Designing an antibody Fv against a DUF3006 domain-containing protein from Gemmiger

Target sequence: MLCSVDRITPRTVYLEDEEGRTLTVAPDQLAPGVAEGDLVRQESDNLWHTDPAATEARRARIRARLDRLNRKEP

Starting Fv: VH: EVQLQQSGAELVKPGASVKLSCTASGFDLEKYYLHWVKQRPEQGLEWIGRIYVFLGRIRYDPKFQGKATITADTSSNSAYLQVSSLTSEDTAVYYCARTNRKISTMDYWGQGTSVTVSS VL: DIQMTQTTSSLSASLGDRVTISCRASQDVDDEVNWYQQKPDGTVKLLIYYTDNLQSGVPSRFSGSGSGTDYSLTISNLEQEDVATYFCQQYKEYPFTFGGGTKLEIK

Modelled complex:
């Protein structure tokens, strides 16, 4: 299940799934280096790890759409 | 230096729409949650919503759903707030603010844009 | 929605004073409270996050405390630059909500 990291506090991490539902986890369930706004998956070690491939794929689609709009001239 | 620069004051008529801008410098806006906050003197501060620009994920306070539209443009490092069907209750200062990526705090705010709805 | 209440809307104090601004949440917010300063020119800055953590660059005369539903901001050794309106804010749940503000003036 792919989630985005919505809020990180010292006691609670709030994740948001693709349907906009909130899931809470403890801060020690995040793999090291996870930041607010990252896309994460729970791995076999039961930690939530950043998914850089999913993150980059969405960024690339947004960039490609903007590039097509900018190239439509003259 | 981290800054959020907002567009200039607006004087608009009831029933119209207004689109306010918020441009980031010193950081990449698409990696942050960006919030919009409304301030009326008698009502205090009201959170309108936020966008995670990178994913295009938006959340609104339900009372602003349909009234406010949050968008962003990564090529200009900017976010926008459109407020539609303007009434006197929309007269306010509108702020944008980003969230710190490690601790969920609005650590930098724009200077605010004053919107006056006048007939 | 969680309501944040600042019962004191205006407060007047002297230079060098110690002032405390209170904020009450309508339900437990698990220390997820921030404090903001709004200067007379409209500039807003974060002072305190997660109840009692001082934001970088904020003078140490600002401090926060509280738990559950009751939170406060304390300003010691009041200075002229502290003339501002102070807001608490919860981020326990959406929609995020702010207190009504406490305007501080120097007499």
């Amino acid at each position: 299940m792919l989630c985005s990291v919505d809020r990180i506090t010292p006691r609670t991490v709030y994740l948001e799934d693709e349907e906009g539902r909130t899931l809470t986890v403890a801060p020690d369930q995040l793999a090291p280096g996870v930041a607010e706004g990252d896309l994460v998956r729970q791995e076999s070690d039961n930690l939530w790890h950043t998914d850089p491939a999913a993150t980059e794929a969405r960024r690339a689609r947004i960039r490609a759409r903007l590039d097509r709009l900018n190239r439509k001239e003259p | 230096e981290v800054q959020l620069q907002q567009s200039g004051a607006e004087l608009v008529k009831p029933g119209a729409s207004v689109k306010l801008s918020c441009t980031a410098s010193g950081f990449d806006l698409e990696k942050y949650y960006l919030h919009w906050v409304k301030q009326r003197p008698e009502q205090g501060l009201e959170w309108i919503g936020r966008i995670y620009v990178f994913l295009g994920r938006i959340r609104y306070d339900p009372k602003f759903q349909g009234k406010a539209t949050i968008t962003a443009d990564t090529s200009s490092n900017s976010a926008y707030l459109q407020v539609s069907s303007l009434t006197s209750e929309d007269t306010a200062v509108y702020y944008c603010a980003r969230t710190n990526r490690k601790i969920s705090t609005m650590d930098y705010w724009g200077q605010g844009t004053s919107v006056t709805v006048s007939s | 929605d969680i309501q944040m209440t600042q019962t004191t809307s205006s407060l007047s104090a002297s230079l060098g004073d110690r002032v405390t601004i209170s904020c009450r949440a309508s339900q437990d917010v698990d220390d997820e409270v921030n404090w903001y300063q709004q200067k007379p020119d409209g500039t807003v800055k974060l002072l305190i996050y997660y109840t009692d953590n001082l934001q970088s660059g904020v003078p140490s005369r600002f401090s926060g405390s509280g738990s559950g539903t009751d939170y406060s901001l304390t300003i010691s050794n009041l200075e002229q630059e502290d003339v501002a309106t102070y807001f608490c804010q919860q981020y326990k749940e959406y929609p995020f909500t702010f207190g009504g503000g406490t305007k501080l003036e120097i007499k």

The site on the target spans strands bearing Asp6, Arg7, Tyr14, Glu16 and Asp38, loops bearing Thr9, Pro10, Arg11 and Glu36, and a helix bearing Arg58, Arg59 and Arg63. Residues are numbered sequentially along each chain, not by an antibody scheme. Binder residues are labelled heavy or light, and each variant is made from the running best and compared with it. All structures and binding outcomes here are computed predictions, not laboratory measurements.

Q: What does heavy Phe54Lys/light Phe96Leu do to the starting design?

A: Predicted affinity is about the same, so the start remains the running best. In CDR-H2, heavy Phe54 lies against target Thr55 and Arg59; lysine keeps the Arg59 contact but brings like charges together. In CDR-L3, light Leu96 loses the ring's contact with target Arg7. Neither ring seems essential here, though small gains elsewhere may mask a cost.

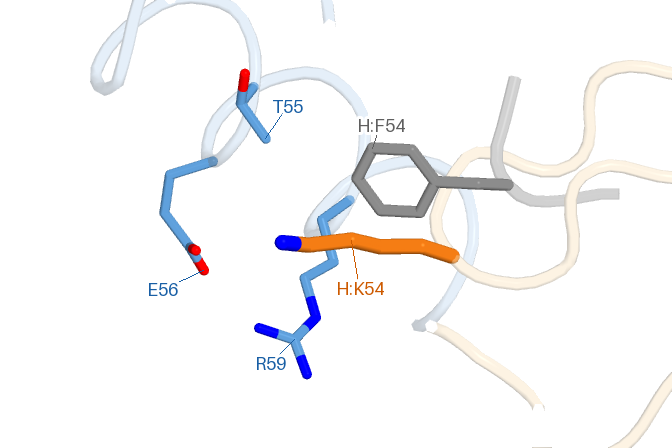
Heavy Phe54Lys near target Thr55, Glu56 and Arg59, with the old side chain gray, the new one orange and target residues blue. Here and below, any dashes link polar atoms that lie close in one sampled model; only those that persist from model to model count as bonds in the text.

Q: How does heavy Glu30Leu/Ser104Gly fare?

A: Predicted affinity falls sharply. In CDR-H1, heavy Leu30 trades a salt bridge to target Arg63 for packing against Arg59. In CDR-H3, heavy Ser104 rests against target Arg7 and hydrogen-bonds to Glu36 and the Ile8 backbone, whereas glycine offers only a backbone bond to Glu36. Either loss of polar pairing could be responsible.

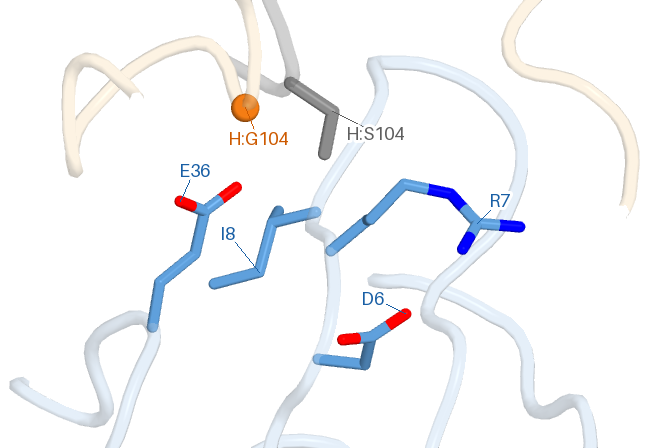
Heavy Ser104Gly with target Asp6, Arg7, Ile8 and Glu36.

Q: What follows from heavy Arg50Thr/Leu55Phe, both in CDR-H2?

A: The predicted effect is negative. Heavy Thr50 cannot reproduce the arginine's salt bridge to target Asp6, although heavy Tyr33 and Arg59 take up that acid. Heavy Phe55 keeps the leucine's contacts with target Leu39 and Arg58 and adds Ser4 and Gly37. The wider coverage apparently does not repay the lost charge pair, or the bulk is itself a burden.

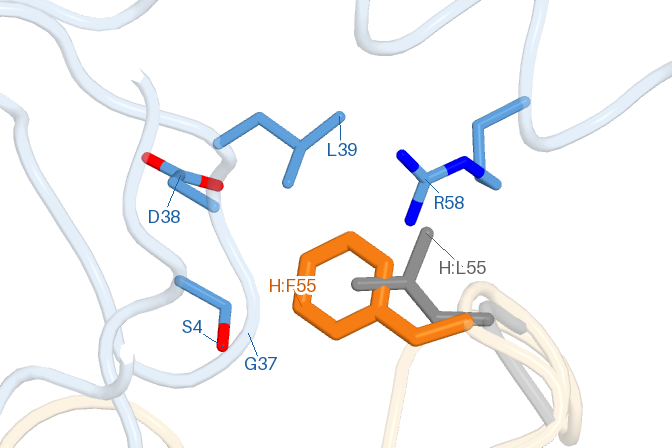
Heavy Leu55Phe with target Ser4, Gly37, Asp38, Leu39 and Arg58.

Q: What about heavy Ser104Lys/light Asp30Gly?

A: This pair is expected to reduce affinity greatly, and the complex cannot be modelled with confidence. Light Asp30, in CDR-L1, had a backbone hydrogen bond to target Arg11. A long, positive lysine at heavy 104 might crowd and repel target Arg7, but no reliable structure is available to check that.

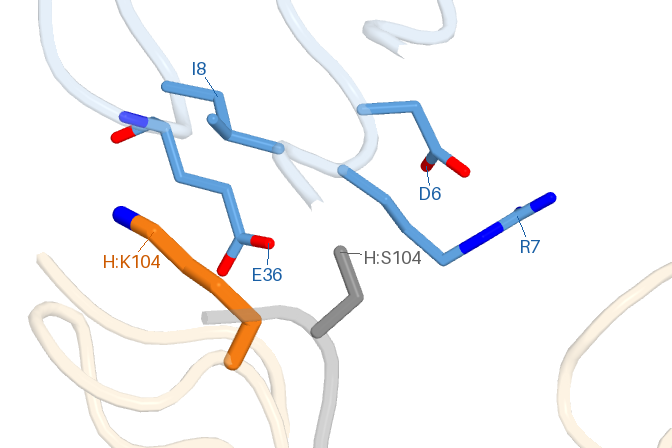
Heavy Ser104Lys with target Asp6, Arg7, Ile8 and Glu36.

Q: How does heavy Arg50Tyr/Ser104Val compare?

A: Predicted affinity falls a long way. Heavy Tyr50 only grazes target Asp6, with no charge to pair with it. Heavy Val104, branched and without a hydroxyl, keeps none of the serine's contacts. Both mutations remove polar links to the same stretch of target, so their costs cannot be separated.

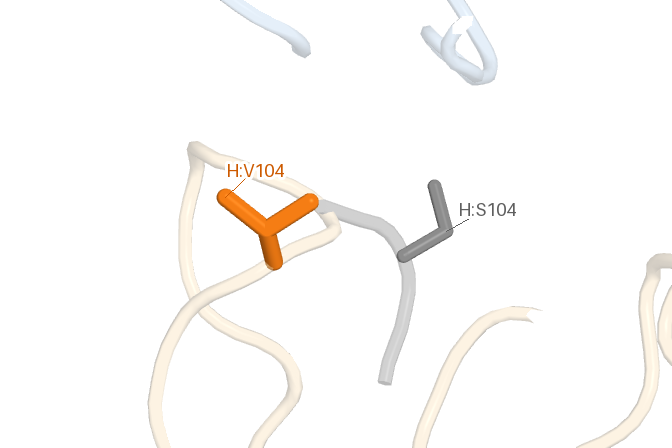
Heavy Ser104Val, with the old binder laid onto the new pose and no target residue close enough to draw.

Q: What happens with light Tyr50Leu/Phe96Asp?

A: The predicted effect is strongly negative. In CDR-L2, light Leu50 keeps the tyrosine's contact with target Pro10 but loses Thr9 and the hydrogen bond to Arg11. Light Asp96 forms a salt bridge with target Arg7, yet the binder shifts and heavy Phe54 and Leu55 lose packing. A new charge pair need not improve the whole interface.

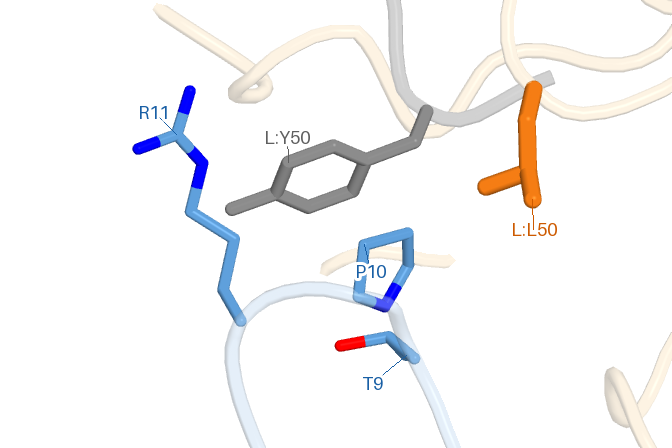
Light Tyr50Leu with target Thr9, Pro10 and Arg11.

Q: What does heavy Lys31Pro/light Glu93Ser do?

A: Predicted affinity rises, and this variant becomes the running best. The direct contacts do not explain it: heavy 31 only skims target Glu36 before and after, and light 93 loses a faint contact with Arg7. Proline may stiffen CDR-H1. Nearby, heavy Tyr33 gains packing against target Asp6, and heavy Tyr52 against Ser4.

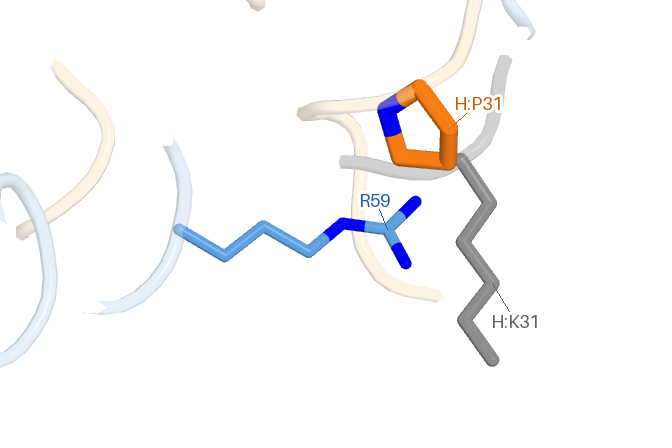
Heavy Lys31Pro with target Arg59.

Q: How does light Tyr91Gln/Lys92Glu, in CDR-L3, turn out?

A: A large fall in affinity is predicted. Both positions keep their backbone hydrogen bonds to target Arg7. However, light Gln91 lacks the ring's packing against target Thr9, and light Tyr50 loses its bond to Arg11. The ring may help seat the light chain on this loop, though the charge reversal at light 92 could also matter.

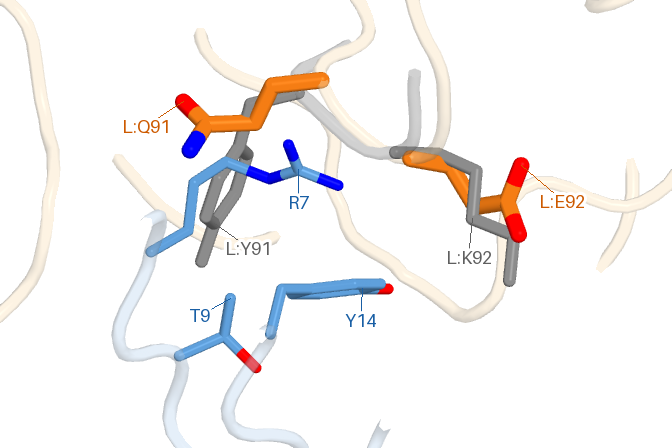
Light Tyr91Gln/Lys92Glu with target Arg7, Thr9 and Tyr14.

Q: And heavy Ile58Thr/light Lys92Glu?

A: Predicted affinity hardly moves, and the running best stays. Heavy 58 makes no lasting target contact in either form. Light 92 binds target Arg7 through its backbone, which glutamate does equally well. Since the charge reversal is tolerated here, light Tyr91Gln is the likelier cause of the previous fall.

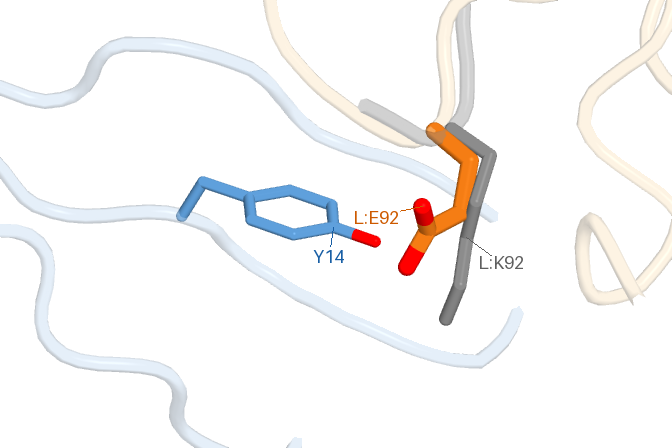
Light Lys92Glu with target Tyr14.

Q: What is the effect of heavy Gly56Asp/Thr99Gly?

A: It is expected to reduce affinity. Heavy Thr99, in CDR-H3, hydrogen-bonds to target Glu36. Glycine removes that bond, and heavy Tyr33 and Arg101 also stop packing against Glu36. Heavy 56 stays off the target, so the loosened hold on Glu36 is the visible explanation, though replacing a glycine could also strain CDR-H2.

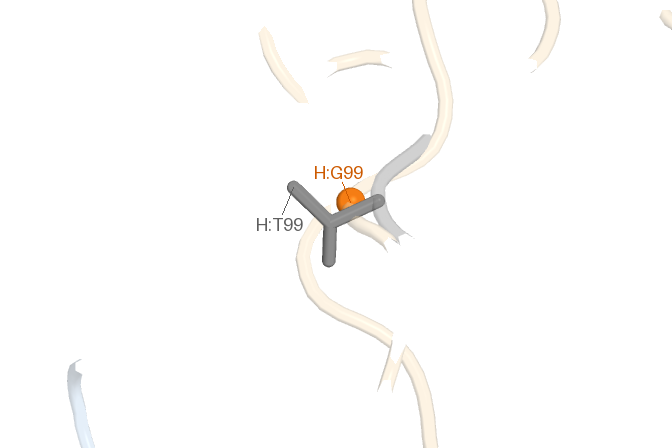
Heavy Thr99Gly, with the old binder laid onto the new pose and no target residue near enough to show.

Q: Where does heavy Arg101Tyr/light Tyr91Phe lead?

A: Predicted affinity falls steeply. Heavy Arg101, in CDR-H3, lies along target Ala35 and Glu36, bonds to the Glu36 backbone and forms a salt bridge with Asp38. Tyrosine keeps only the packing against Glu36. Light Phe91 retains its backbone bond to target Arg7, but its packing moves from Thr9 to Arg7. The arginine looks the greater loss, though it is never changed alone.

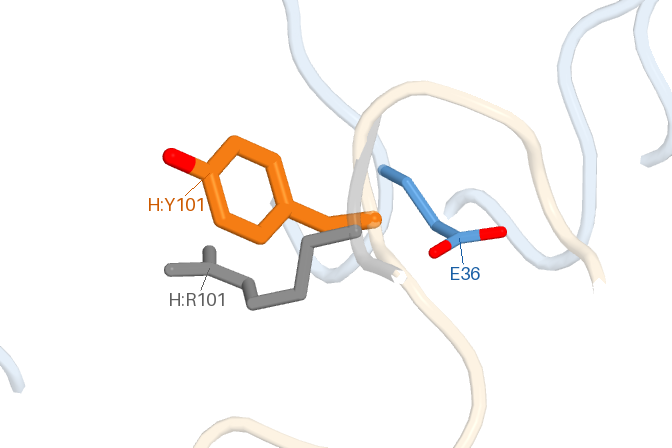
Heavy Arg101Tyr with target Glu36, the old binder laid onto the new pose.

Q: What comes of heavy Tyr52Gln/Asn100Arg?

A: The predicted effect is negative and large. Heavy Tyr52, in CDR-H2, covers target Ser4 and Gly37 and bonds to the Gly37 backbone, while glutamine makes only glancing contacts. Heavy 100 stays marginal to target Glu36, but its neighbours Thr99 and Arg101 lose hydrogen bonds to that residue. A disturbed CDR-H3 may therefore matter as much as the missing ring.

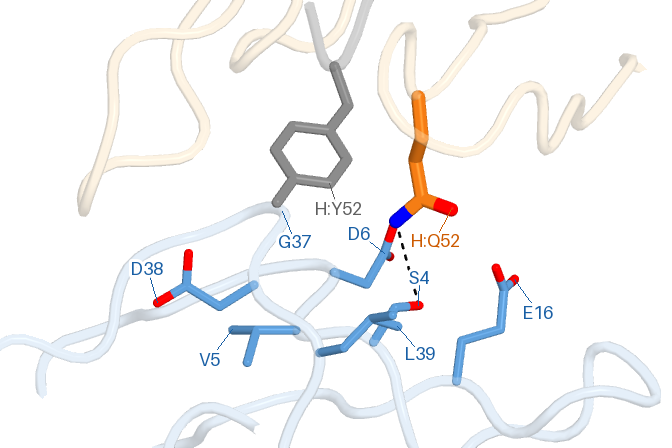
Heavy Tyr52Gln with target Ser4, Val5, Asp6, Glu16, Gly37, Asp38 and Leu39.

Q: How does heavy Leu55Glu/Ser104Asn perform?

A: Much lower affinity is predicted. Heavy Glu55 exchanges a faint contact with target Leu39 for a salt bridge to Arg58. Heavy Asn104 lies against target Glu36 but gives up Arg7 and the Ile8 backbone, and the binder shifts. Even a modestly larger polar residue seems a poor substitute for this serine.

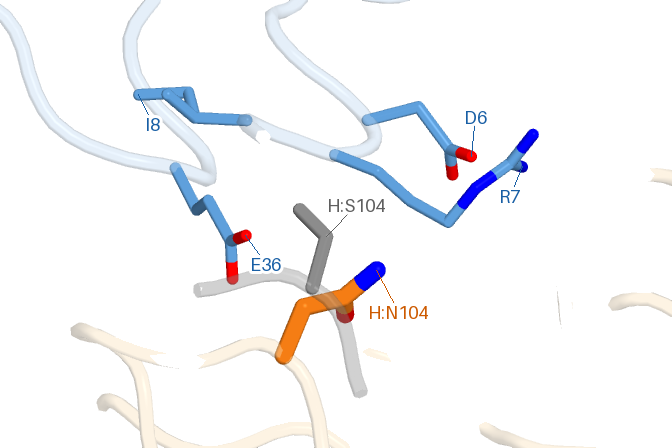
Heavy Ser104Asn with target Asp6, Arg7, Ile8 and Glu36.

Q: What does heavy Phe54Gly/light Tyr50His bring?

A: The predicted effect is positive, giving a new running best. Heavy Gly54 sheds the ring's packing, by now against target Leu39 and Arg58, and heavy Glu30 gains a salt bridge to Arg58. Removing bulk may let that acid approach the helix. Light His50 keeps target Pro10 but loses Thr9 and the Arg11 bond, so that bond appears dispensable. Neither mutation can take the credit alone.

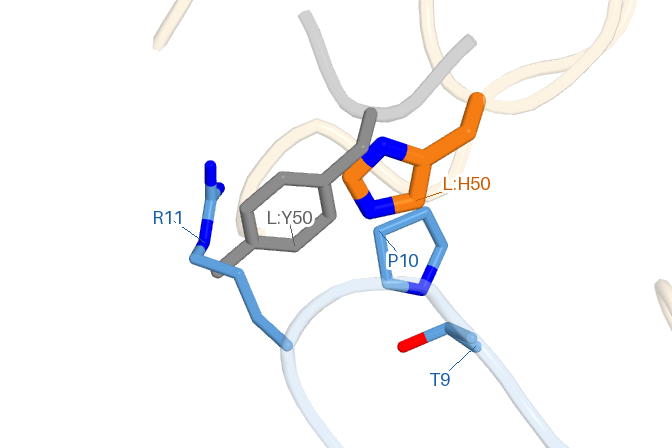
Light Tyr50His with target Thr9, Pro10 and Arg11.

Q: What happens with light Asp31Gly/Val33Leu, in CDR-L1?

A: Predicted affinity falls markedly. Light Asp31 rests against target Arg11 and forms a salt bridge with it, and glycine does neither. Light 33 has no persistent target contact either way. The lost charge pair is the simplest explanation, although leucine could alter the loop from within.

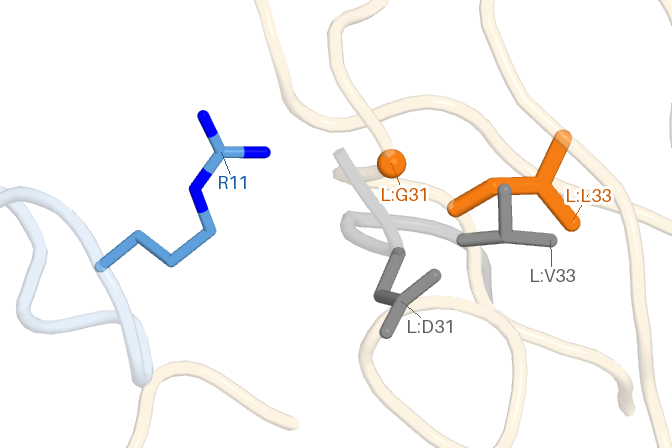
Light Asp31Gly/Val33Leu with target Arg11.

Q: How does heavy Arg57Lys/Thr99Ser fare?

A: These mutations are expected to reduce affinity substantially. In CDR-H2, heavy Lys57 keeps the salt bridge to target Glu16 and gains a bond to Ser4, but loses Glu18 and the Asp17 backbone. Heavy Ser99 still bonds to target Glu36. Such modest local changes explain the size of the fall poorly, though CDR-H1 also loses contacts with the target helix.

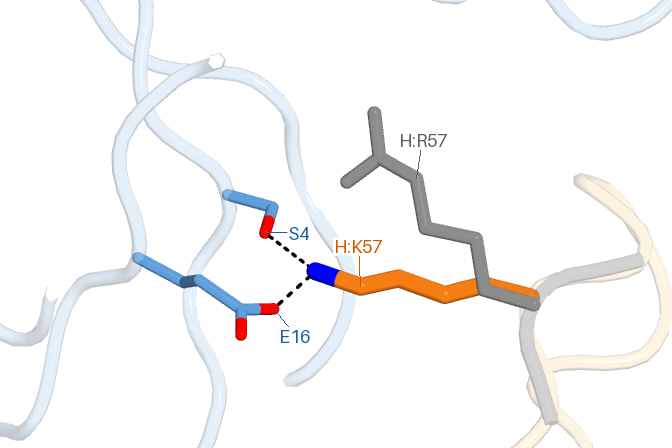
Heavy Arg57Lys with target Ser4 and Glu16, the old binder laid onto the new pose.

Q: What about heavy Tyr52Asn/Arg57Leu?

A: Predicted affinity rises, and the variant is carried forward as the running best. Heavy Asn52 gives up the tyrosine's packing and its bonds to target Gly37 and Arg58, while heavy Leu57 loses the salt bridge to Glu16. The binder shifts, bringing heavy Glu30 against target Arg59 and Arg63, and heavy Leu55 against Gly37. Smaller side chains may permit a better overall seating, since the local losses alone cannot explain a gain.

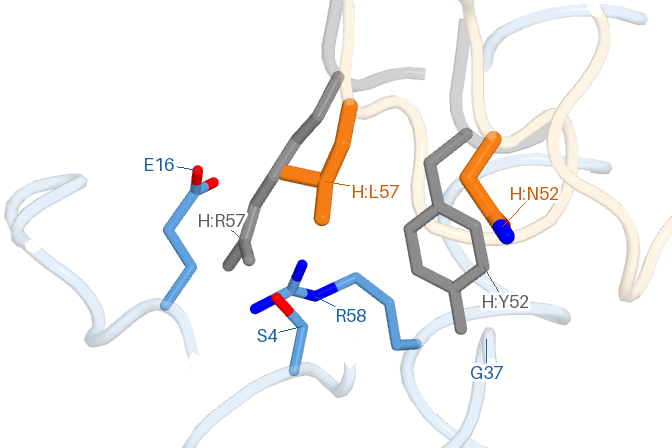
Heavy Tyr52Asn/Arg57Leu with target Ser4, Glu16, Gly37 and Arg58, the old binder laid onto the new pose.

Q: What does heavy Ser104Pro/light Phe96Leu do?

A: The predicted effect is severely negative, and no reliable binding arrangement emerges. Proline has neither the hydroxyl nor the backbone NH that heavy Ser104 can offer to target Ile8 and Glu36. Light Phe96Leu was tolerated in the first variant, albeit in another background, so proline is the likelier cause.

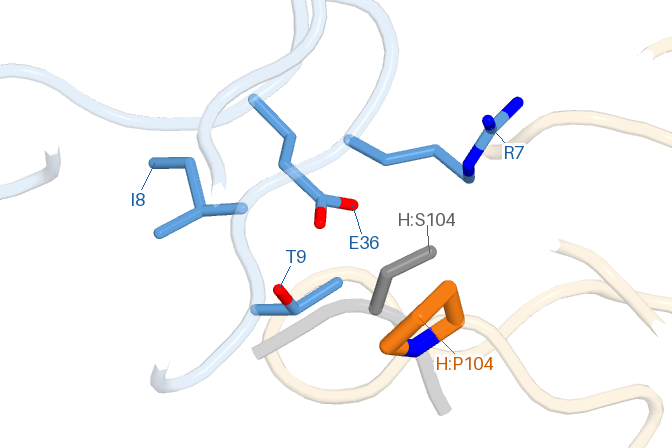
Heavy Ser104Pro with target Arg7, Ile8, Thr9 and Glu36.

The best design overall carries heavy Lys31Pro/Tyr52Asn/Phe54Gly/Arg57Leu and light Tyr50His/Glu93Ser. Its predicted affinity is far above that of the start, and its interface is modelled with confidence.

Final Fv: VH: EVQLQQSGAELVKPGASVKLSCTASGFDLEPYYLHWVKQRPEQGLEWIGRINVGLGLIRYDPKFQGKATITADTSSNSAYLQVSSLTSEDTAVYYCARTNRKISTMDYWGQGTSVTVSS VL: DIQMTQTTSSLSASLGDRVTISCRASQDVDDEVNWYQQKPDGTVKLLIYHTDNLQSGVPSRFSGSGSGTDYSLTISNLEQEDVATYFCQQYKSYPFTFGGGTKLEIK

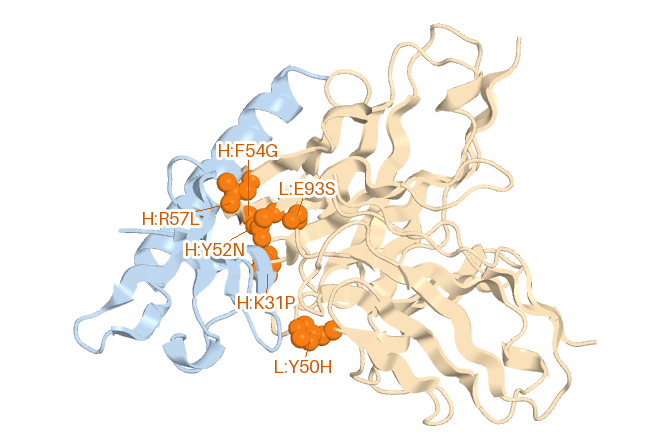
The whole final complex, with the target pale blue, the binder pale orange and side chains that differ from the start as orange spheres.

What does this target want from a binder? The predictions favor a polar CDR-H3 around target Glu36: a small serine at heavy 104 that also reaches Arg7 and Ile8, threonine at heavy 99, and arginine at heavy 101 to pair with Asp38. They favor complementary charges nearby, with heavy Arg50 at target Asp6, heavy Glu30 at Arg63 and light Asp31 at Arg11. Light Tyr91 supplies a ring against target Thr9, and heavy Leu55 a nonpolar contact with Gly37 and Leu39.

Less bulk at heavy 52, 54 and 57 is favored in the combinations that were kept, though not every smaller residue helps. Because all mutations came in pairs, these assignments remain inferences. The predictions argue against replacing heavy Ser104, removing the charge at heavy 50, heavy 101 or light 31, and adding a salt bridge at the price of the surrounding fit.